# Antibody Fv variants against a DUF2528 family protein

The target is a DUF2528 family protein from Pseudomonadota, possibly a single domain of it. The site spans several strands, the N-terminus, and nearby loops and helices.

Target sequence: MSNIKTYAVKATWFNDAEVTLQVDLDLLTTELATEINTFWSSADSRLAAEDDDVVRAVIRMFGARAISLAMEQGGWDFSNQAYVVGLRTAQEVIDSYGEGWPNAKDLGISVIHAAAESVGFDDVELEAA

Starting Fv: VH: QVQLQESGPGLVKPSQTLSLTCSFSGFSFDDDEAGVGWIRQPSGKGLEWLAHIDWNDEKLYNPSLKSRLTISKDTSKNQVSLKITSVTAADTAVYFCAHVLLGYLGFDYWGQGTLVTVSS VL: DIQMTQSTSSLSASVGDRVTITCRASQSVDAYLNWYQQKPGKAVKLLIYYADSLESGVPSRFSGSGSGTDYTLTISSLQQEDFATYFCQQITDFPLTFGQGTKLEIK

This is the structural model for those sequences.
């Protein structure tokens, strides 16, 4: 039986921005998650926020980056190609870090759904302060 | 335990519509971010992916067959259906449904398959 | 479409042998490749995902390797229950495509 779990990471200030992650817990072990978490600053804060569950801390950190990347790229739309795009999207998130993460194949995180839009000219209003 | 079972007509005449149903247990589209796909295998030949549908009602079809395929789900019955229109002898095959691990596109649980023969 | 080629359609081996089955893609699939086992009268079984990750419940004598366009499935010590047909599948692009299969038979 596969040790695959699904997680939703949602922006707390944008109810619409979210990603859904499928995680292979036989790959994203406690050992690997600890290596990732301790590579980056504020490791203790992330760990504490997830009740000392380092795997959840790493999944949450990945999801937050994925949402930010989606907004930077003009939004993501997973219609009709979620499976294939999800595999490549995880690698794009990893690549955006530059270092500190293994390849998507070794990490065990895949993006199976995302709803994150960029902010365009028509989405804002100008008011004099 | 994830289990899937195909049901179909067994014999279909050329030009008719082939209707297949996949009934499953051990997961549901209400509770799981899951997918169900259809794969066929003509006698003595390899496997051909036909279509799959996910919990979010997103559908993907093999482009070579897309004009003839319709996939749908009934979440309350734990069923997925596939229709293939205008069948010919080339559509004779064993038809499998399978659970899809969406992040890995792996078909990790399969039904036993149901043989469909297209013959006059 | 990405074509998956298993150049050997049938392979004879004895219990205890080390067996390798090969799969070649028409373009790089970057390790986005699965392996399946098919036996008559039984459900098809996922063995390997992401080229070398072993599915839960699959015996450790099975392993996968490869990169780019060339991939292999290895059975380190063949058992009686391993006589079956083996398929690779690429998952890098749609349509999802399978190799034509390699049937492993008793010598």
């Amino acid at each position: 039986m596969s040790n695959i779990k699904t997680y939703a990471v949602k922006a707390t200030w944008f109810n619409d921005a979210e990603v859904t992650l499928q995680v292979d817990l036989d790959l994203l072990t406690t050992e690997l998650a600890t290596e990732i978490n301790t590579f980056w600053s504020s490791a203790d804060s992330r760990l504490a926020a997830e009740d000392d569950d380092v795997v959840r801390a790493v999944i949450r950190m990945f999801g937050a980056r994925a949402i930010s990347l989606a907004m930077e790229q003009g939004g993501w739309d997973f219609s009709n190609q979620a499976y294939v795009v999800g595999l490549r999207t995880a690698q794009e998130v990893i690549d955006s870090y530059g270092e500190g993460w293994p390849n998507a194949k070794d990490l065990g995180i895949s993006v199976i759904h995302a709803a994150a839009e960029s902010v365009g000219f028509d989405d804002v209003e100008l008011e004099a302060a | 335990q994830v289990q899937l079972q195909e049901s179909g007509p067994g014999l279909v005449k050329p030009s008719q519509t082939l209707s297949l149903t996949c009934s499953f247990s051990g997961f549901s589209f209400d509770d799981d971010e899951a997918g169900v796909g259809w794969i066929r295998q003509p006698s003595g030949k390899g496997l051909e992916w036909l279509a799959h549908i996910d919990w979010n009602d997103e559908k993907l079809y093999n482009p070579s067959l897309k004009s003839r395929l319709t996939i749908s789900k009934d979440t309350s019955k734990n069923q997925v259906s596939l229709k293939i229109t205008s069948v010919t002898a080339a559509d004779t095959a064993v038809y499998f449904c399978a659970h899809v691990l969406l992040g890995y596109l792996g078909f990790d649980y399969w039904g036993q398959g149901t043989l469909v023969t297209v013959s006059s | 479409d990405i074509q998956m080629t298993q150049s050997t359609s049938s392979l004879s081996a004895s219990v205890g042998d080390r067996v390798t089955i090969t799969c070649r893609a028409s373009q790089s699939v970057d390790a986005y490749l699965n392996w399946y086992q098919q036996k008559p009268g039984k459900a098809v079984k996922l063995l390997i995902y992401y080229a070398d990750s072993l599915e839960s419940g699959v015996p450790s004598r099975f392993s996968g390797s490869g990169s780019g366009t060339d991939y292999t499935l290895t059975i380190s010590s063949l058992q009686q229950e391993d006589f079956a047909t083996y398929f690779c599948q690429q998952i890098t692009d749609f349509p999802l495509t399978f190799g034509q299969g390699t049937k492993l038979e008793i010598k």

All structures and effects on binding are computed, so they are plausible estimates rather than measurements. Binder residues carry VH or VL and are numbered sequentially along each chain; residues without a prefix belong to the target. In the starting model, CDR-H3 lies against strand residues I4, Q22, D24 and S110, while VL reaches helix residues L87, R88 and K105. Each candidate is made from the running best, initially the starting Fv, and compared with it.

(1) Against the target, VL Y49N is predicted to make for a worse binder. The framework tyrosine rests against D24 and hydrogen-bonds to it, whereas the asparagine variant cannot be placed reliably. A short amide may lack the reach and surface of the ring. The edit is dropped.

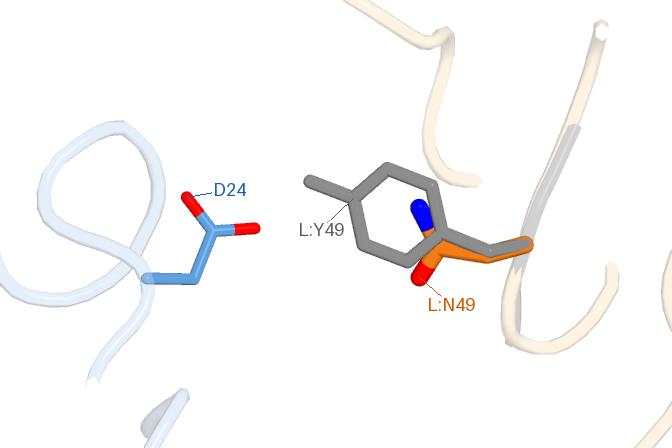
VL Y49N laid onto the starting pose beside target D24, with the old side chain gray, the new one orange and the target blue. The close-ups each come from a single predicted structure, whose polar contacts are dashed; the description keeps to bonds found in a majority of the models.

(2) With VH L101R + VL T92D installed, the Fv is expected to be an inferior binder. VH L101 in CDR-H3 touches I4, and VL T92 in CDR-L3 hydrogen-bonds to R88 through backbone and side chain. The variant's binding geometry is uncertain. Arginine may suit the nonpolar I4 poorly, but the effects of the edits cannot be separated, and neither is kept.

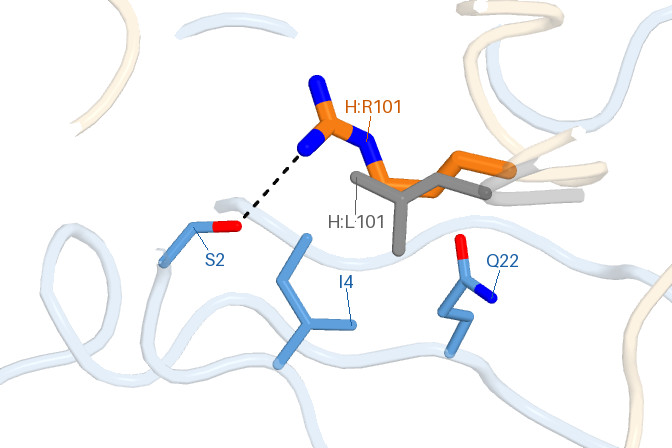
VH L101R with target S2, I4 and Q22.

(3) Introducing VL Y49D decreases the predicted affinity. The tyrosine that meets D24 is again removed, and no dependable model of the complex results. Aspartate could repel D24, but neutral asparagine also fares worse, so loss of the large aromatic side chain is the simpler inference. The starting Fv remains the running best.

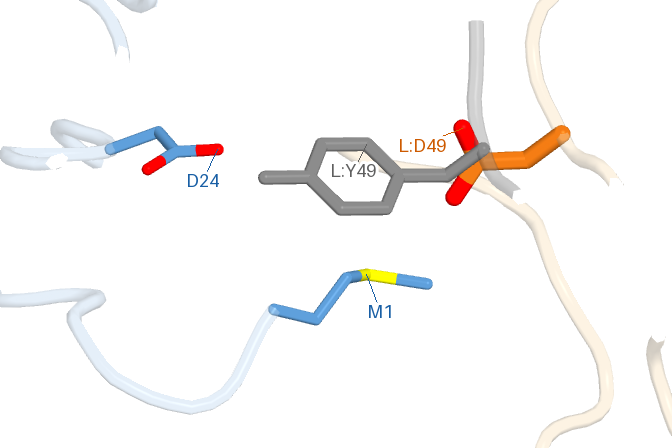
VL Y49D with target M1 and D24.

(4) All told, the VH W55Y + VH L102K variant is computed to bind more weakly. VH W55 in CDR-H2 covers I112 and H113, while VH L102 in CDR-H3 contacts Y83 and I112 and makes a backbone hydrogen bond to Q22. The new contacts are unresolved. A smaller ring and a charged lysine may cover I112 less well, though either edit could be responsible. Both are discarded.

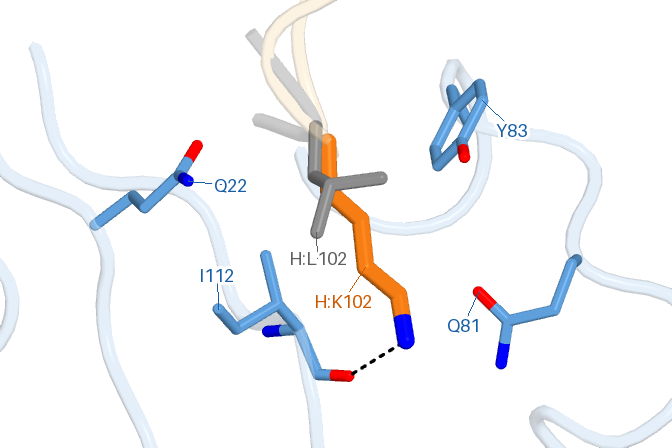
VH L102K with target Q22, Q81, Y83 and I112.

(5) Modelling VL T92W suggests better binding. The backbone hydrogen bond to R88 persists, and tryptophan packing replaces the threonine side-chain bond. A broad indole plausibly suits the long, flat-ended arginine. Nearby, VH L105 shifts from Y83 and V84 to V85, which VL Y32 now also touches. This candidate becomes the running best.

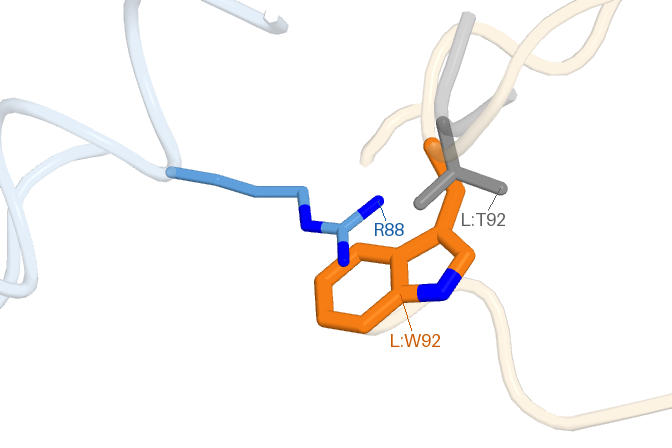
VL T92W with target R88.

(6) Versus the running best, VH G103S + VH Y104L is predicted to be a far weaker binder. In CDR-H3, the VH G103 backbone hydrogen-bonds to Q22 and S110. VH Y104 sits against I4, Q22, L87 and S110 and bonds to the backbone of Q22, D24 and G108. The variant finds no convincing placement. Serine may crowd the loop, and leucine lacks both ring and hydroxyl, but their shares of the loss are unknown. Neither is retained.

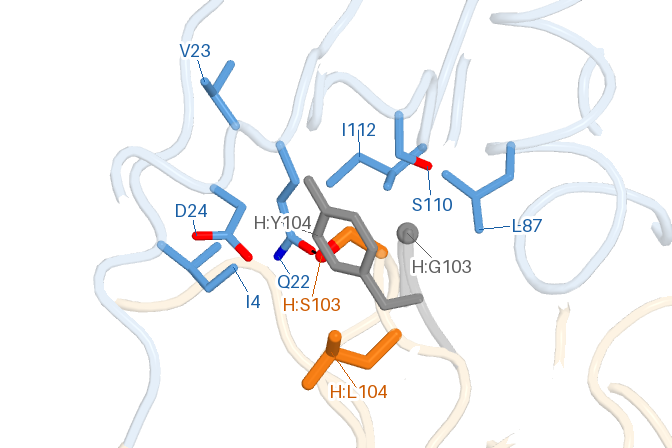
VH G103S + VH Y104L with target I4, Q22, V23, D24, L87, S110 and I112.

(7) Against the target, VL D93L makes for an essentially unchanged binder in the prediction. The CDR-L3 aspartate forms a salt bridge with R88, whereas leucine only grazes V84 and R88. VH Y104 also loses its bond to the G108 backbone. The salt bridge appears to add little, perhaps because water competes for both charges. The edit is not carried forward.

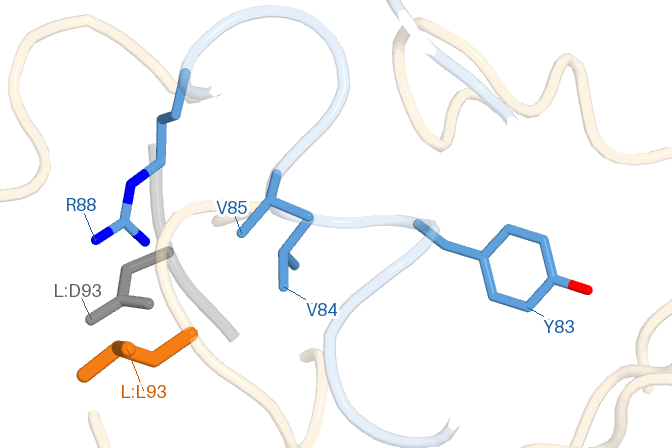
VL D93L with target Y83, V84, V85 and R88.

(8) With VH L60Y + VL D93F installed, the Fv is expected to prove inferior. VH L60 in CDR-H2 has no consistent partner in the running best, and VL D93 pairs with R88. Where the new rings lie is unclear. Since leucine is tolerated at VL 93, aromatic bulk at either position seems a likelier cause than the missing salt bridge. Both edits are dropped.

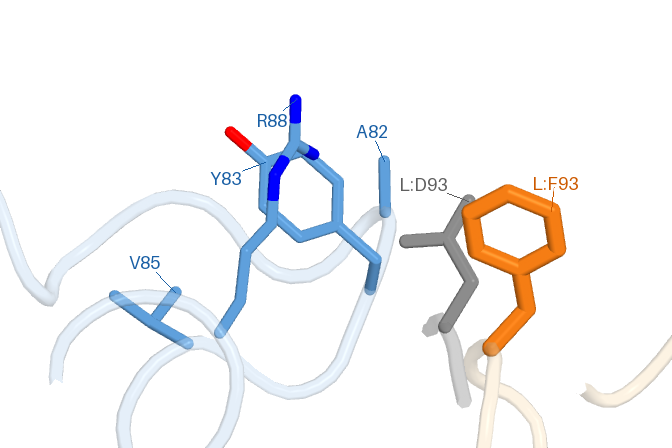
VL D93F with target A82, Y83, V85 and R88.

(9) Introducing VH E58K increases the computed affinity. The CDR-H2 glutamate touches S79, whereas lysine lies against F78 and hydrogen-bonds to its backbone. VH Y61 also gains a backbone hydrogen bond to Y83. Lysine can donate a hydrogen bond to a backbone carbonyl, as a carboxylate cannot, which may explain the gain. The edit joins VL T92W in the running best.

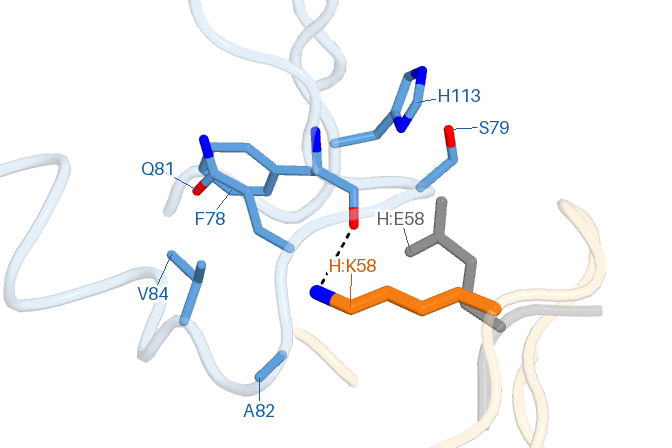
VH E58K with target F78, S79, Q81, A82, V84 and H113.

(10) All told, the VH E33G + VH G106V variant is predicted to bind more strongly. In CDR-H1, VH E33 rests on T6; glycine makes only glancing contact, and neighbouring VH D32 takes over, adding a backbone hydrogen bond to T6. In CDR-H3, VH V106 reaches M1, where glycine has no regular partner. VH K58 gains contact with A82, while VH L102 leaves I112 and VL D52 loses its salt bridge with K105. A freer CDR-H1, nonpolar contact with M1, or both may account for the result. Both edits are carried forward.

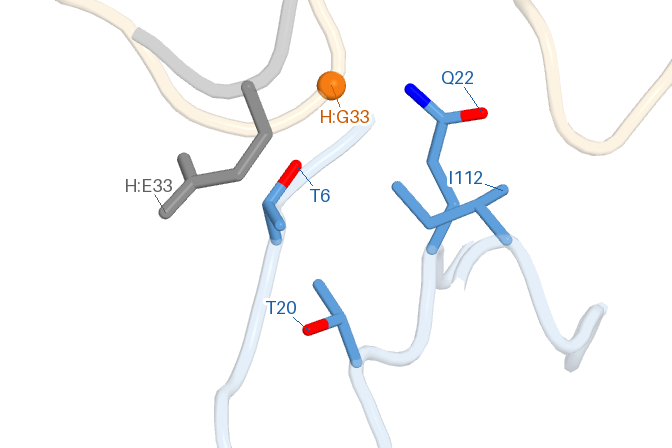
VH E33G with target T6, T20, Q22 and I112.

(11) Modelling VH Y104L alone suggests poorer binding. Leucine still contacts I4 and Q22, with a backbone hydrogen bond to the latter. It gives up the tyrosine's packing against M1, L87 and S110 and its bonds to the V23, D24 and G108 backbone. New CDR-H2 contacts with Y83 apparently do not compensate. Both ring and hydroxyl probably matter, and the tyrosine stays.

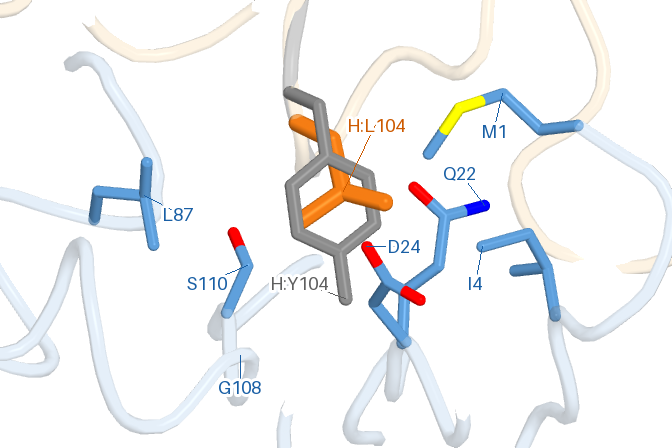
VH Y104L with target M1, I4, Q22, D24, L87, G108 and S110.

(12) Versus the running best, VH L105V + VL Y50N is expected to be a much weaker binder. VH L105 rests on V85, which the shorter valine scarcely reaches. VL Y50 in CDR-L2 spans L87 and K105, whereas asparagine meets only K105. Thinner hydrophobic cover of V85 and L87 may outweigh the restored salt bridge between VL D52 and K105 and a new bond from VH D108 to the M1 backbone. Neither edit is tested alone, and neither is kept.

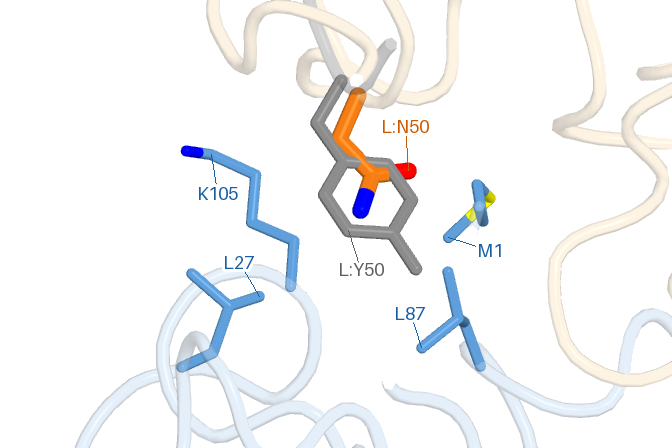
VL Y50N with target M1, L27, L87 and K105.

(13) Against the target, VL W92E is computed to make for a worse binder. Glutamate forms a salt bridge with R88 in place of the tryptophan's packing and backbone hydrogen bond. Among other shifts, VH K58 leaves A82 and VH Y61 loses its bond to Y83. From this position, covering R88 appears more valuable than pairing with its charge. The tryptophan is retained.

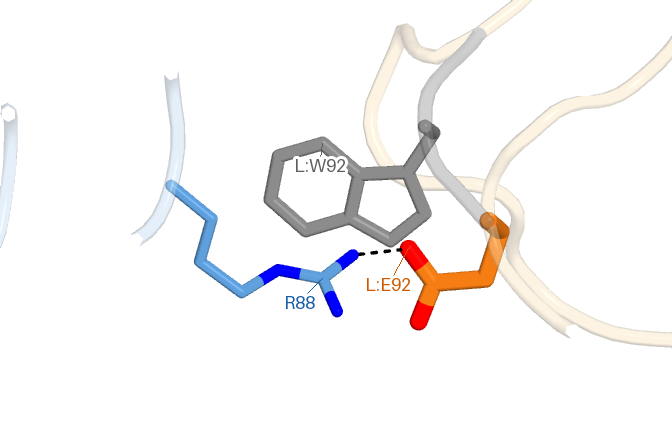
VL W92E with target R88.

(14) With VL A31R installed, the Fv is predicted to be an inferior binder. The small CDR-L1 alanine fits against K105, whereas arginine brings a positive charge close to that lysine, making repulsion the likely cause. VH K58 also loses contact with A82. The edit is dropped.

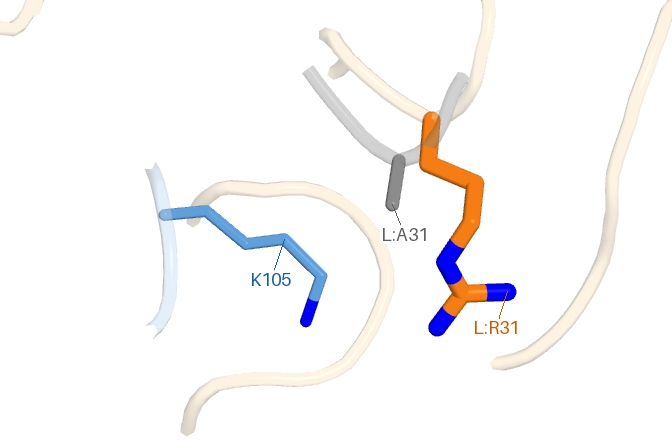
VL A31R with target K105.

The best design overall is candidate 10, which carries VH E33G + VH E58K + VH G106V + VL T92W. It is predicted to bind far better than the starting Fv, and its interface is modelled with confidence.

Final Fv: VH: QVQLQESGPGLVKPSQTLSLTCSFSGFSFDDDGAGVGWIRQPSGKGLEWLAHIDWNDKKLYNPSLKSRLTISKDTSKNQVSLKITSVTAADTAVYFCAHVLLGYLVFDYWGQGTLVTVSS VL: DIQMTQSTSSLSASVGDRVTITCRASQSVDAYLNWYQQKPGKAVKLLIYYADSLESGVPSRFSGSGSGTDYTLTISSLQQEDFATYFCQQIWDFPLTFGQGTKLEIK

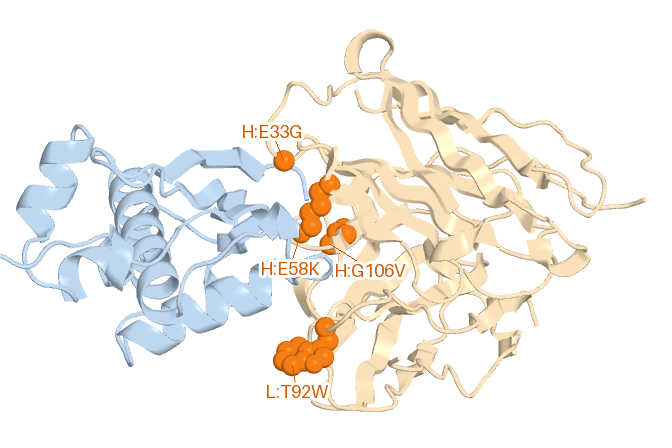
The final complex, with the target pale blue, the binder pale orange and the side chains that differ from the start as orange spheres.

The predictions favor an interface centred on CDR-H3, with tyrosine at VH 104 packing across the strands and bonding to their backbone, beside the backbone contacts of VH G103. They also favor tryptophan at VL 92 against R88, lysine at VH 58 to reach the F78 and Q81 backbone, tyrosine at VL 49, which finally rests on M1, and a small neutral residue at VL 31. Paired edits give less direct support for glycine at VH 33 and VH 103, valine at VH 106, and the hydrophobic surfaces of VH W55, VH L101, VH L105 and VL Y50.

The predictions disfavor shrinking the aromatic contacts and placing a positive charge beside K105. Salt bridges appear secondary: VL D93 can give way to leucine with little change, and trading tryptophan for a charge pair with R88 lowers predicted binding.